# Editing a minibinder against the ASMTL protein

The target is the nucleic acid-binding protein ASMTL from Protostomia, possibly a single domain: MLQPIMHVLSRQRIVLASGSPRRKQILENVGLQFEVIPSTFEETLDKSTFSNPAEYVLETARHKTLQVAEQLSQEKPPPDLVIGADTVVSMDGRIFEKPKDFQDAFNMLSGFSGKSHTVFTGVVLVTPEKKSENTDGVQEMKVHQFHEATEVFMAPLTPEIVKSYIETGEPMDKAGGYGIQAQGGSLVEKVHGDYFNVMGFPLCRFAKELLSLHNQQT

The starting design is a 65-residue minibinder: VLPVFDYVFTPPAADGDPDYVDDYYLTLTQRPGDPDTYTMRITDKRRPRGSPPPEITARRRRVAQ

Modelled complex:
Amino acid sequence: MLQPIMHVLSRQRIVLASGSPRRKQILENVGLQFEVIPSTFEETLDKSTFSNPAEYVLETARHKTLQVAEQLSQEKPPPDLVIGADTVVSMDGRIFEKPKDFQDAFNMLSGFSGKSHTVFTGVVLVTPEKKSENTDGVQEMKVHQFHEATEVFMAPLTPEIVKSYIETGEPMDKAGGYGIQAQGGSLVEKVHGDYFNVMGFPLCRFAKELLSLHNQQT
Amino acid sequence: VLPVFDYVFTPPAADGDPDYVDDYYLTLTQRPGDPDTYTMRITDKRRPRGSPPPEITARRRRVAQ
Repeated sequence: MLQPIMHVLSRQRIVLASGSPRRKQILENVGLQFEVIPSTFEETLDKSTFSNPAEYVLETARHKTLQVAEQLSQEKPPPDLVIGADTVVSMDGRIFEKPKDFQDAFNMLSGFSGKSHTVFTGVVLVTPEKKSENTDGVQEMKVHQFHEATEVFMAPLTPEIVKSYIETGEPMDKAGGYGIQAQGGSLVEKVHGDYFNVMGFPLCRFAKELLSLHNQQT
Repeated sequence: VLPVFDYVFTPPAADGDPDYVDDYYLTLTQRPGDPDTYTMRITDKRRPRGSPPPEITARRRRVAQ
């Protein structure tokens, strides 16, 4: 998808506003060159003010991405692209983020046992806006956003399976308390949608949106 | 009505003037004909260190066309 424009992207200053090792790995594997500057936003938004998980995850992704974009806006050179994302799991009208502790991870995974849940990732892309120089010191940037939803089907899990998996430590930095790309992959029977979205970054959709942004500039 | 989002970020106290802090206001206005794209405007306001922080938090609101 990105090969036709990789020579342009390789000359750009691209920033990933995420500390997720999985998002870093996904983007490195497609050959993107970038630097990692994690957001310092740690506040969990009030879930009750959002009508659906897509809106919640987009608001969180915007907050994280815009913080980094503002922080870097005065650098020389400023970034040509800032990429941010947020991932949540949703089941039965509830939003699940990273487990707080062992018991929270146990409750999440036990609740997913033998059922399906949906992984939502919101992605925010920030690029420079040429009009910013014409506003008497007011900076303007272009903000593009999208989300992906992927349905995940969990195997039946015994309490011993769940406990043993949590003891690996793998759940604690992941929404929904599991990682599909590693040991948690054995818990998942099937996926309907983008596998990389379940890892935390919707790679195919990102590539389409980035190519579309490039074509608008040419 | 087109969606508008407002944000305020205040850098940590150690990053600036000992007597003042800067609040950075970000306003996202949806671009006509492109529901997934916003124009972001960044402005800043300086206030005395220790003065009340701005009441604006991240929120979604609509703007009359």

The binder's third strand pairs with the target strand running from Q139 to Q145. Its first two strands lie against a target helix bearing E59, R62, H63, L66, Q67 and E70.

All structures and outcomes here are computational estimates, with no measurement behind them. Each step edits the template, meaning the best design so far. Edited residues are always the binder's, and their contact partners are the target's.

## Step 1: L26K and T37N

L26 rests on L66 and E70, while T37 lies against K142 and hydrogen-bonds to H144. What happens when both are replaced?

Prediction: The modelled interface deteriorates sharply, and the binder shifts. N37 keeps the H144 bond but leaves K142, and K26 touches only E70. Y7 also loses E59, and F5 loses R62. A charged lysine probably covers the nonpolar L66 poorly.

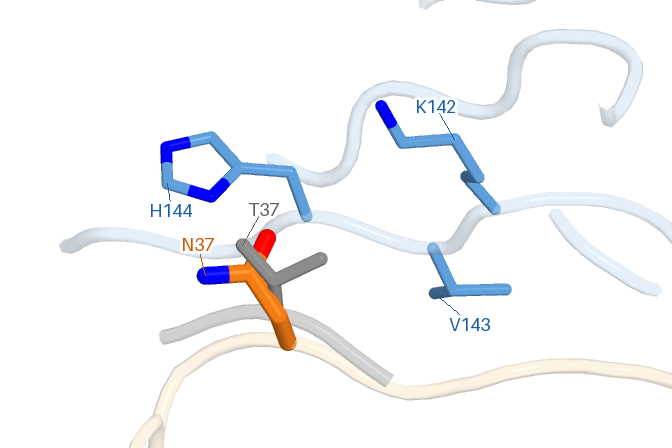
T37N beside target K142, V143 and H144, with the old side chain gray, the new one orange and target residues blue. Dashes in these pictures mark polar contacts in a single prediction; the text counts only contacts that most of the models share.

## Step 2: T37I and R60D

T37 bonds to H144, and R60 has no lasting partner. How do an isoleucine and an aspartate fare?

Prediction: The variant is inferior by the score. I37 touches K142 and H144, but lacks a hydroxyl for hydrogen bonding, a plausible cost. D36 also loses its H144 bond, and D60 stays out of contact.

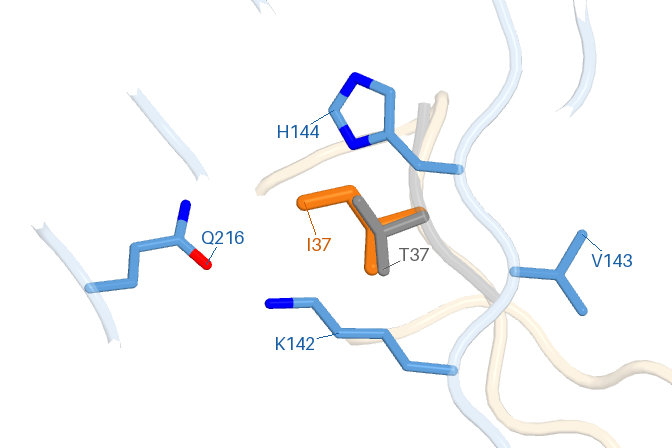
T37I with target K142, V143 and H144.

## Step 3: Y38D and R41N

Y38 pairs through its backbone with V143 and leans on Q145. R41 touches V138 and forms a salt bridge with E140. What do shorter polar residues do here?

Prediction: The predicted effect is strongly negative, with no reliable binding arrangement. Both replacements favor strands less, and asparagine cannot form the salt bridge, so the pairing may suffer.

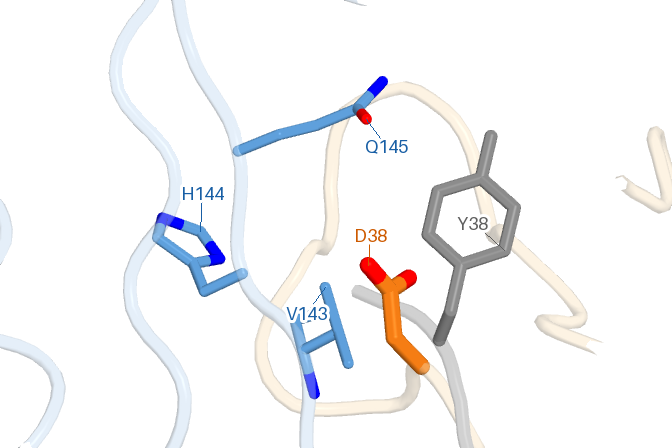
Y38D, laid onto the template's pose, near target V143, H144 and Q145.

## Step 4: L26P and D36E

L26 covers L66 and E70, and the backbone of D36 bonds to H144 and Q145. What follows from these edits?

Prediction: The variant is far inferior by the score, and its placement is uncertain. Proline lacks a backbone NH and may disrupt the binder's second strand, though the glutamate could contribute.

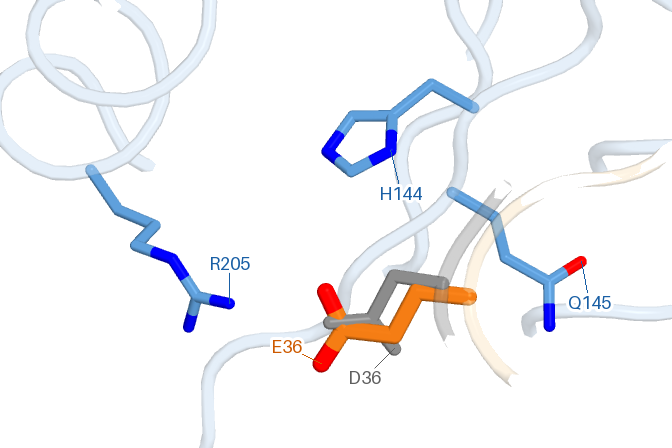
D36E near target H144, Q145 and R205.

## Step 5: Y7W and R31A

Y7 hydrogen-bonds to E59 and R62 and also lies on H63 and L66. R31 forms a salt bridge with E129, close to the like-charged K142. How does this pair compare?

Prediction: The predicted effect is heavily negative, leaving no dependable model of the complex. Tryptophan is bulkier and lacks tyrosine's hydroxyl, while alanine gives up the bridge. Either could matter.

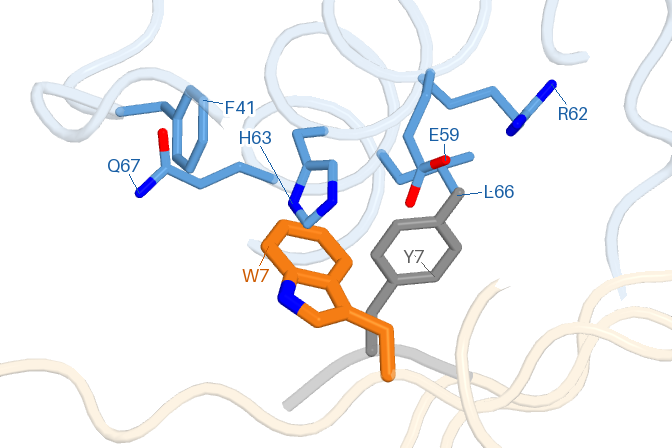
Y7W among target E59, R62, H63 and L66.

## Step 6: F5P and P11R

F5 touches R62, while P11 has no regular partner. What is the net effect?

Prediction: The predicted effect is roughly neutral, so the template stays. P5 leaves R62 and L28 loses V143, but R11 gains a salt bridge with E70. These changes may offset one another.

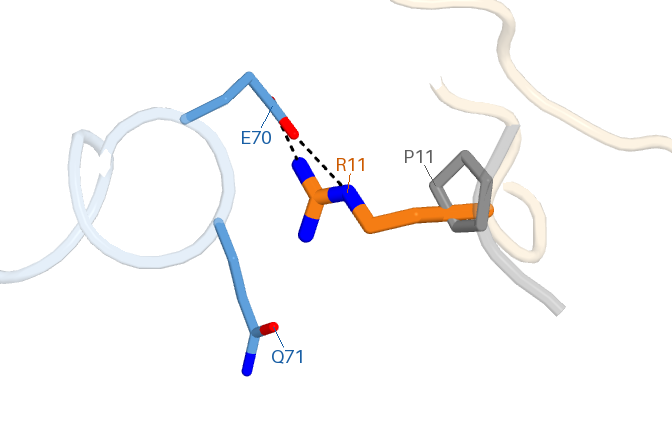
P11R beside target E70 and Q71.

## Step 7: Y38W and R41L

Y38 meets V143 and Q145, and R41 meets V138 and E140. How do more hydrophobic side chains perform?

Prediction: The modelled interface deteriorates greatly. Both residues keep their neighbors, but the E140 salt bridge disappears. Lost charge pairing is a likely reason, although tryptophan's bulk may also count.

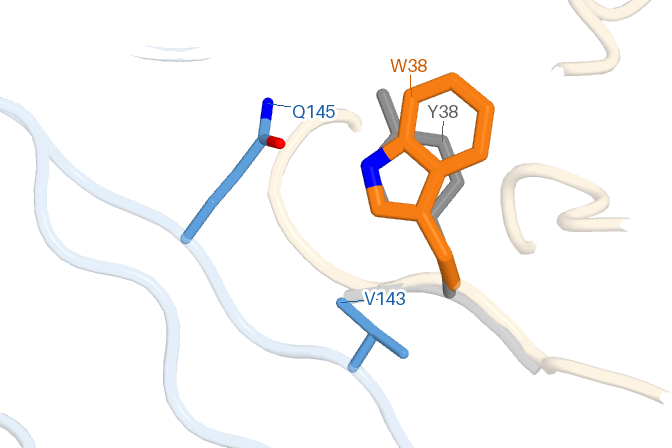
Y38W with target V143 and Q145.

## Step 8: F5V and Y38L

F5 lies against R62, and the side chain of Y38 against Q145. What happens with aliphatic residues in place of these rings?

Prediction: The score is far inferior, and the binder finds no convincing position. Since step 6 tolerates losing F5, suspicion falls on Y38L, though that step also adds a salt bridge.

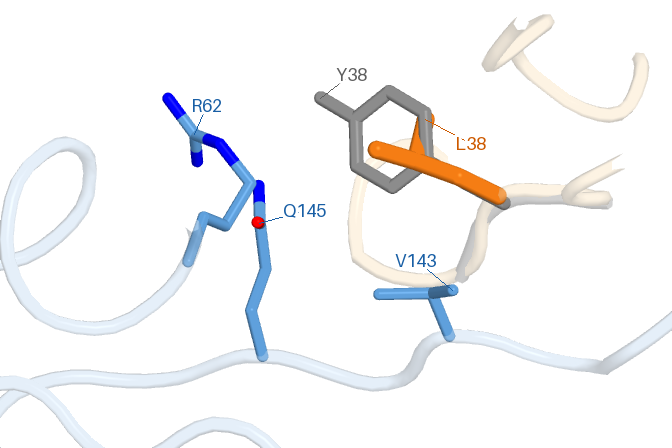
Y38L near target R62, V143 and Q145.

## Step 9: D36R and I42L

D36 makes backbone bonds to H144 and Q145. I42 sits on E70 and M141 and pairs with Q139. What does this combination do?

Prediction: The predicted effect is negative. R36 gains a salt bridge with E209, but approaches the positive R205 and loses the H144 bond. L42 trades contact with M141 for Q139. Both repulsion and poorer nonpolar packing are possible causes.

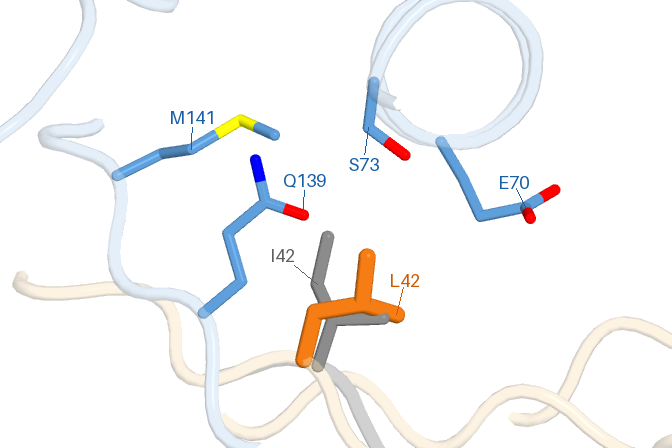
I42L among target E70, S73, Q139 and M141.

## Step 10: L28F and T37Q

L28 nestles against L66 and V143, and T37 against K142 and H144. How do larger residues fare?

Prediction: The modelled interface deteriorates severely, and no binding mode is well supported. Phenylalanine may fit poorly between the target's helix and strand, and glutamine may not reproduce threonine's short hydrogen bond.

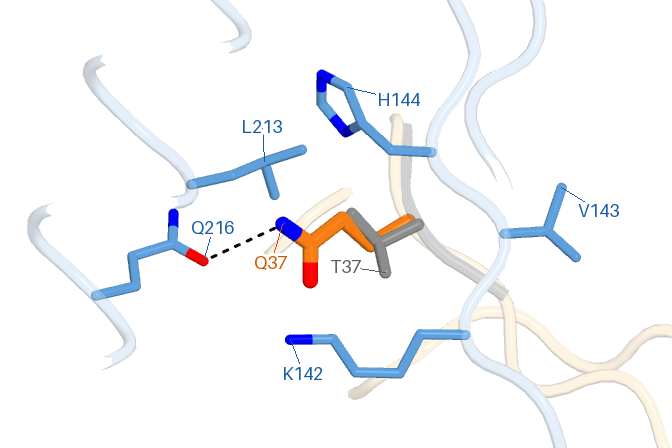
T37Q near target K142, V143 and H144.

## Step 11: L28Y and T37I

L28 again starts on L66 and V143, with T37 bonded to H144. What does this pairing give?

Prediction: The predicted effect is strongly negative, with the docking unresolved. T37I still allows a defined complex in step 2, so tyrosine's mismatch with this nonpolar spot probably adds to the damage.

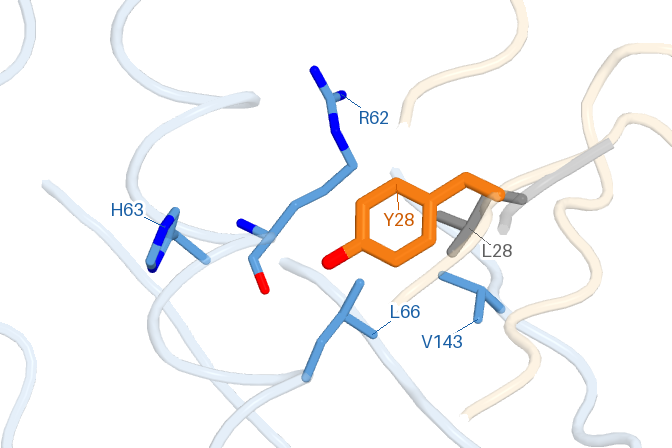
L28Y, laid onto the template's pose, with target R62, H63, L66 and V143.

## Step 12: Y7F and F9Y

Y7 bonds to E59 and R62, while F9 lies on H63, L66 and Q67. What happens when the hydroxyl moves from one ring to the other?

Prediction: This design is far inferior by the score. F7 retains only H63 and L66, Y9 moves toward Q67 and E70, and M40 loses V143. The helix seems to suit a hydroxyl near its charged residues and a plain ring beside L66.

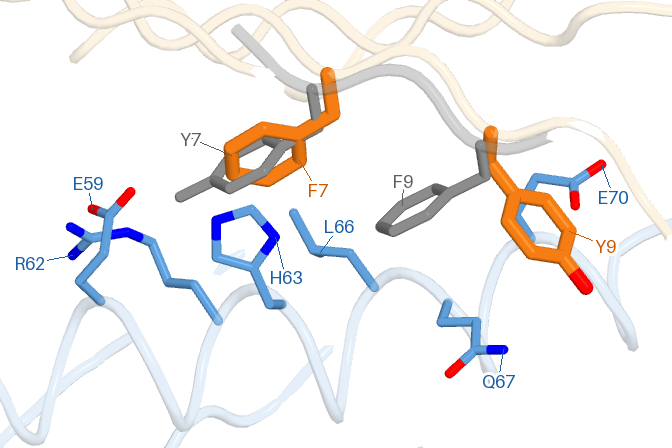
Y7F and F9Y along target E59, R62, H63, L66, Q67 and E70.

## Step 13: F5H and L28V

F5 touches R62, and L28 spans L66 and V143. How do smaller side chains compare?

Prediction: The modelled interface deteriorates badly, with no trustworthy placement. Valine may be too short to reach both partners. Alongside steps 10 and 11, this suggests that position 28 needs leucine's shape, although histidine's share is unknown.

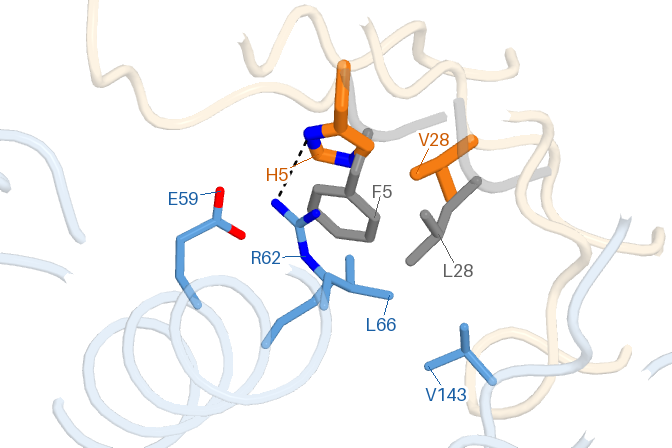
F5H and L28V near target E59, R62, L66 and V143.

## Step 14: D6E and M40L

D6 has no consistent partner. M40 rests on L66, M141 and V143, and its backbone pairs with M141. What do these conservative edits do?

Prediction: The modelled interface improves, and both edits enter the template. L40 keeps the same partners and E6 gains none, so the contacts do not explain the gain. The less flexible leucine may suit this hydrophobic patch, but neither edit is tested alone.

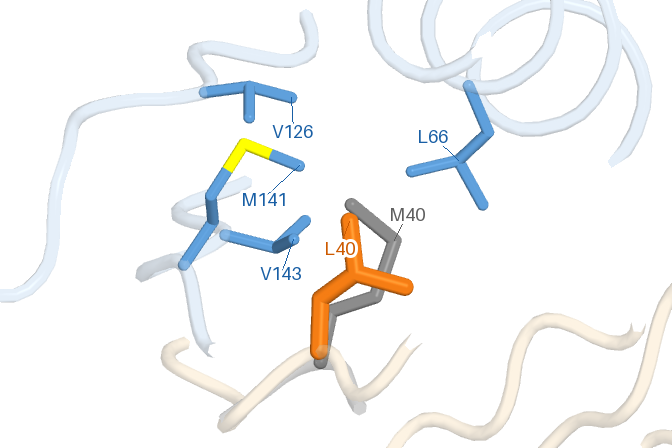
M40L among target L66, V126, M141 and V143.

## Step 15: I42L and A58E

I42 lies on E70 and M141, and A58 makes no sustained contact. How does the template respond?

Prediction: The variant is inferior by the score, even though Y38 gains a hydrogen bond to Q145. E58 finds no partner, and L42 loses M141, as in step 9. Isoleucine's branching close to the backbone probably helps it reach that methionine.

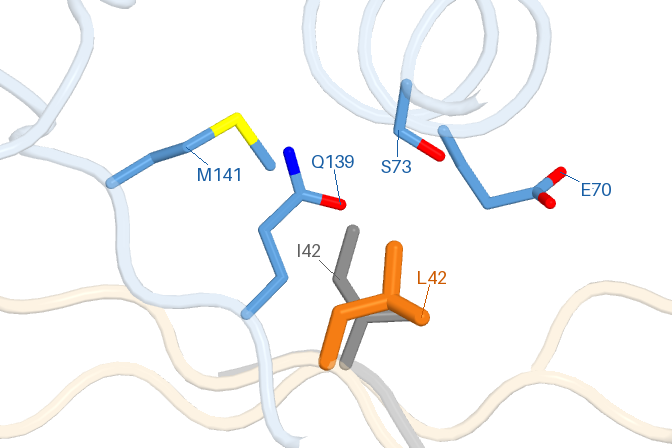
I42L with target E70, S73, Q139 and M141.

## Step 16: P3D and E55A

Neither P3 nor the binder's E55 is in steady touch with the target. What comes of changing them?

Prediction: The predicted effect is positive, and both edits are kept. D3 and A55 also lack partners, so contacts offer no explanation. An indirect effect on the binder's fold is possible.

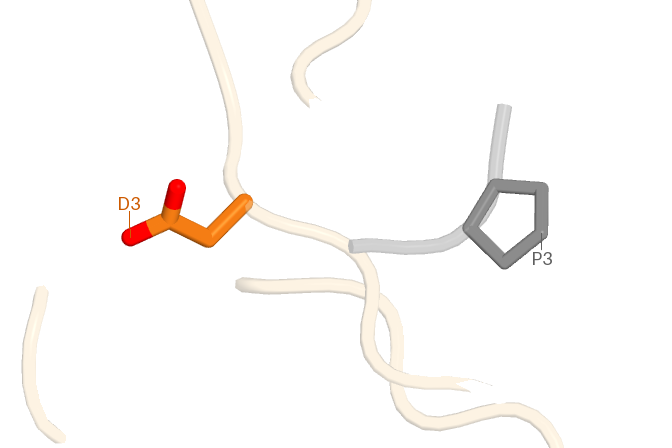
P3D, with the old binder laid onto the new pose and no target residue near enough to draw.

## The resulting design

The best design carries P3D, D6E, M40L and E55A: VLDVFEYVFTPPAADGDPDYVDDYYLTLTQRPGDPDTYTLRITDKRRPRGSPPPAITARRRRVAQ

It is far superior to the start by the score, and its interface is modelled with confidence. The original contacts largely persist, while binder T43 now touches V138 and binder R60 forms a salt bridge with the target's E55.

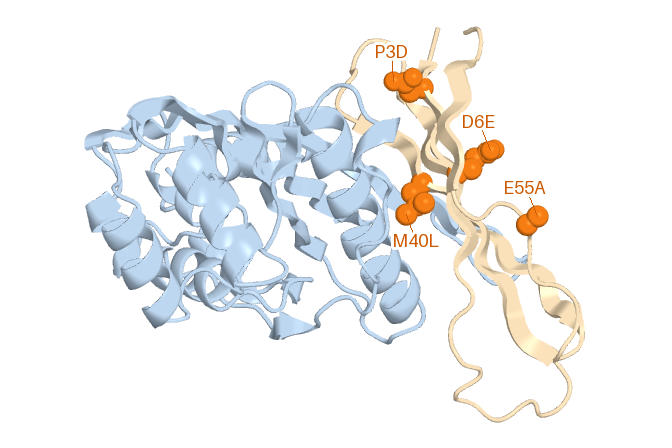
The final complex, with the target pale blue, the binder pale orange and the changed side chains as orange spheres.

## What this target wants

The predictions favor a binder strand paired with target Q139 to Q145, plus close-fitting nonpolar cover for L66, M141 and V143. Leucines at binder positions 26, 28 and 40 and isoleucine at 42 supply that cover. Against the helix, they favor tyrosine at 7, bonding to E59 and R62, and phenylalanine at 9. Along the strand, they favor threonine at 37 for H144, tyrosine at 38 for Q145, and arginine at 41 for E140.

The predictions argue against resizing L28, putting charge or proline at 26, leucine at 42, and stripping polar partners from E59, E140 or H144. Every edit comes in a pair, so these preferences remain inferences, best supported where a position is changed repeatedly.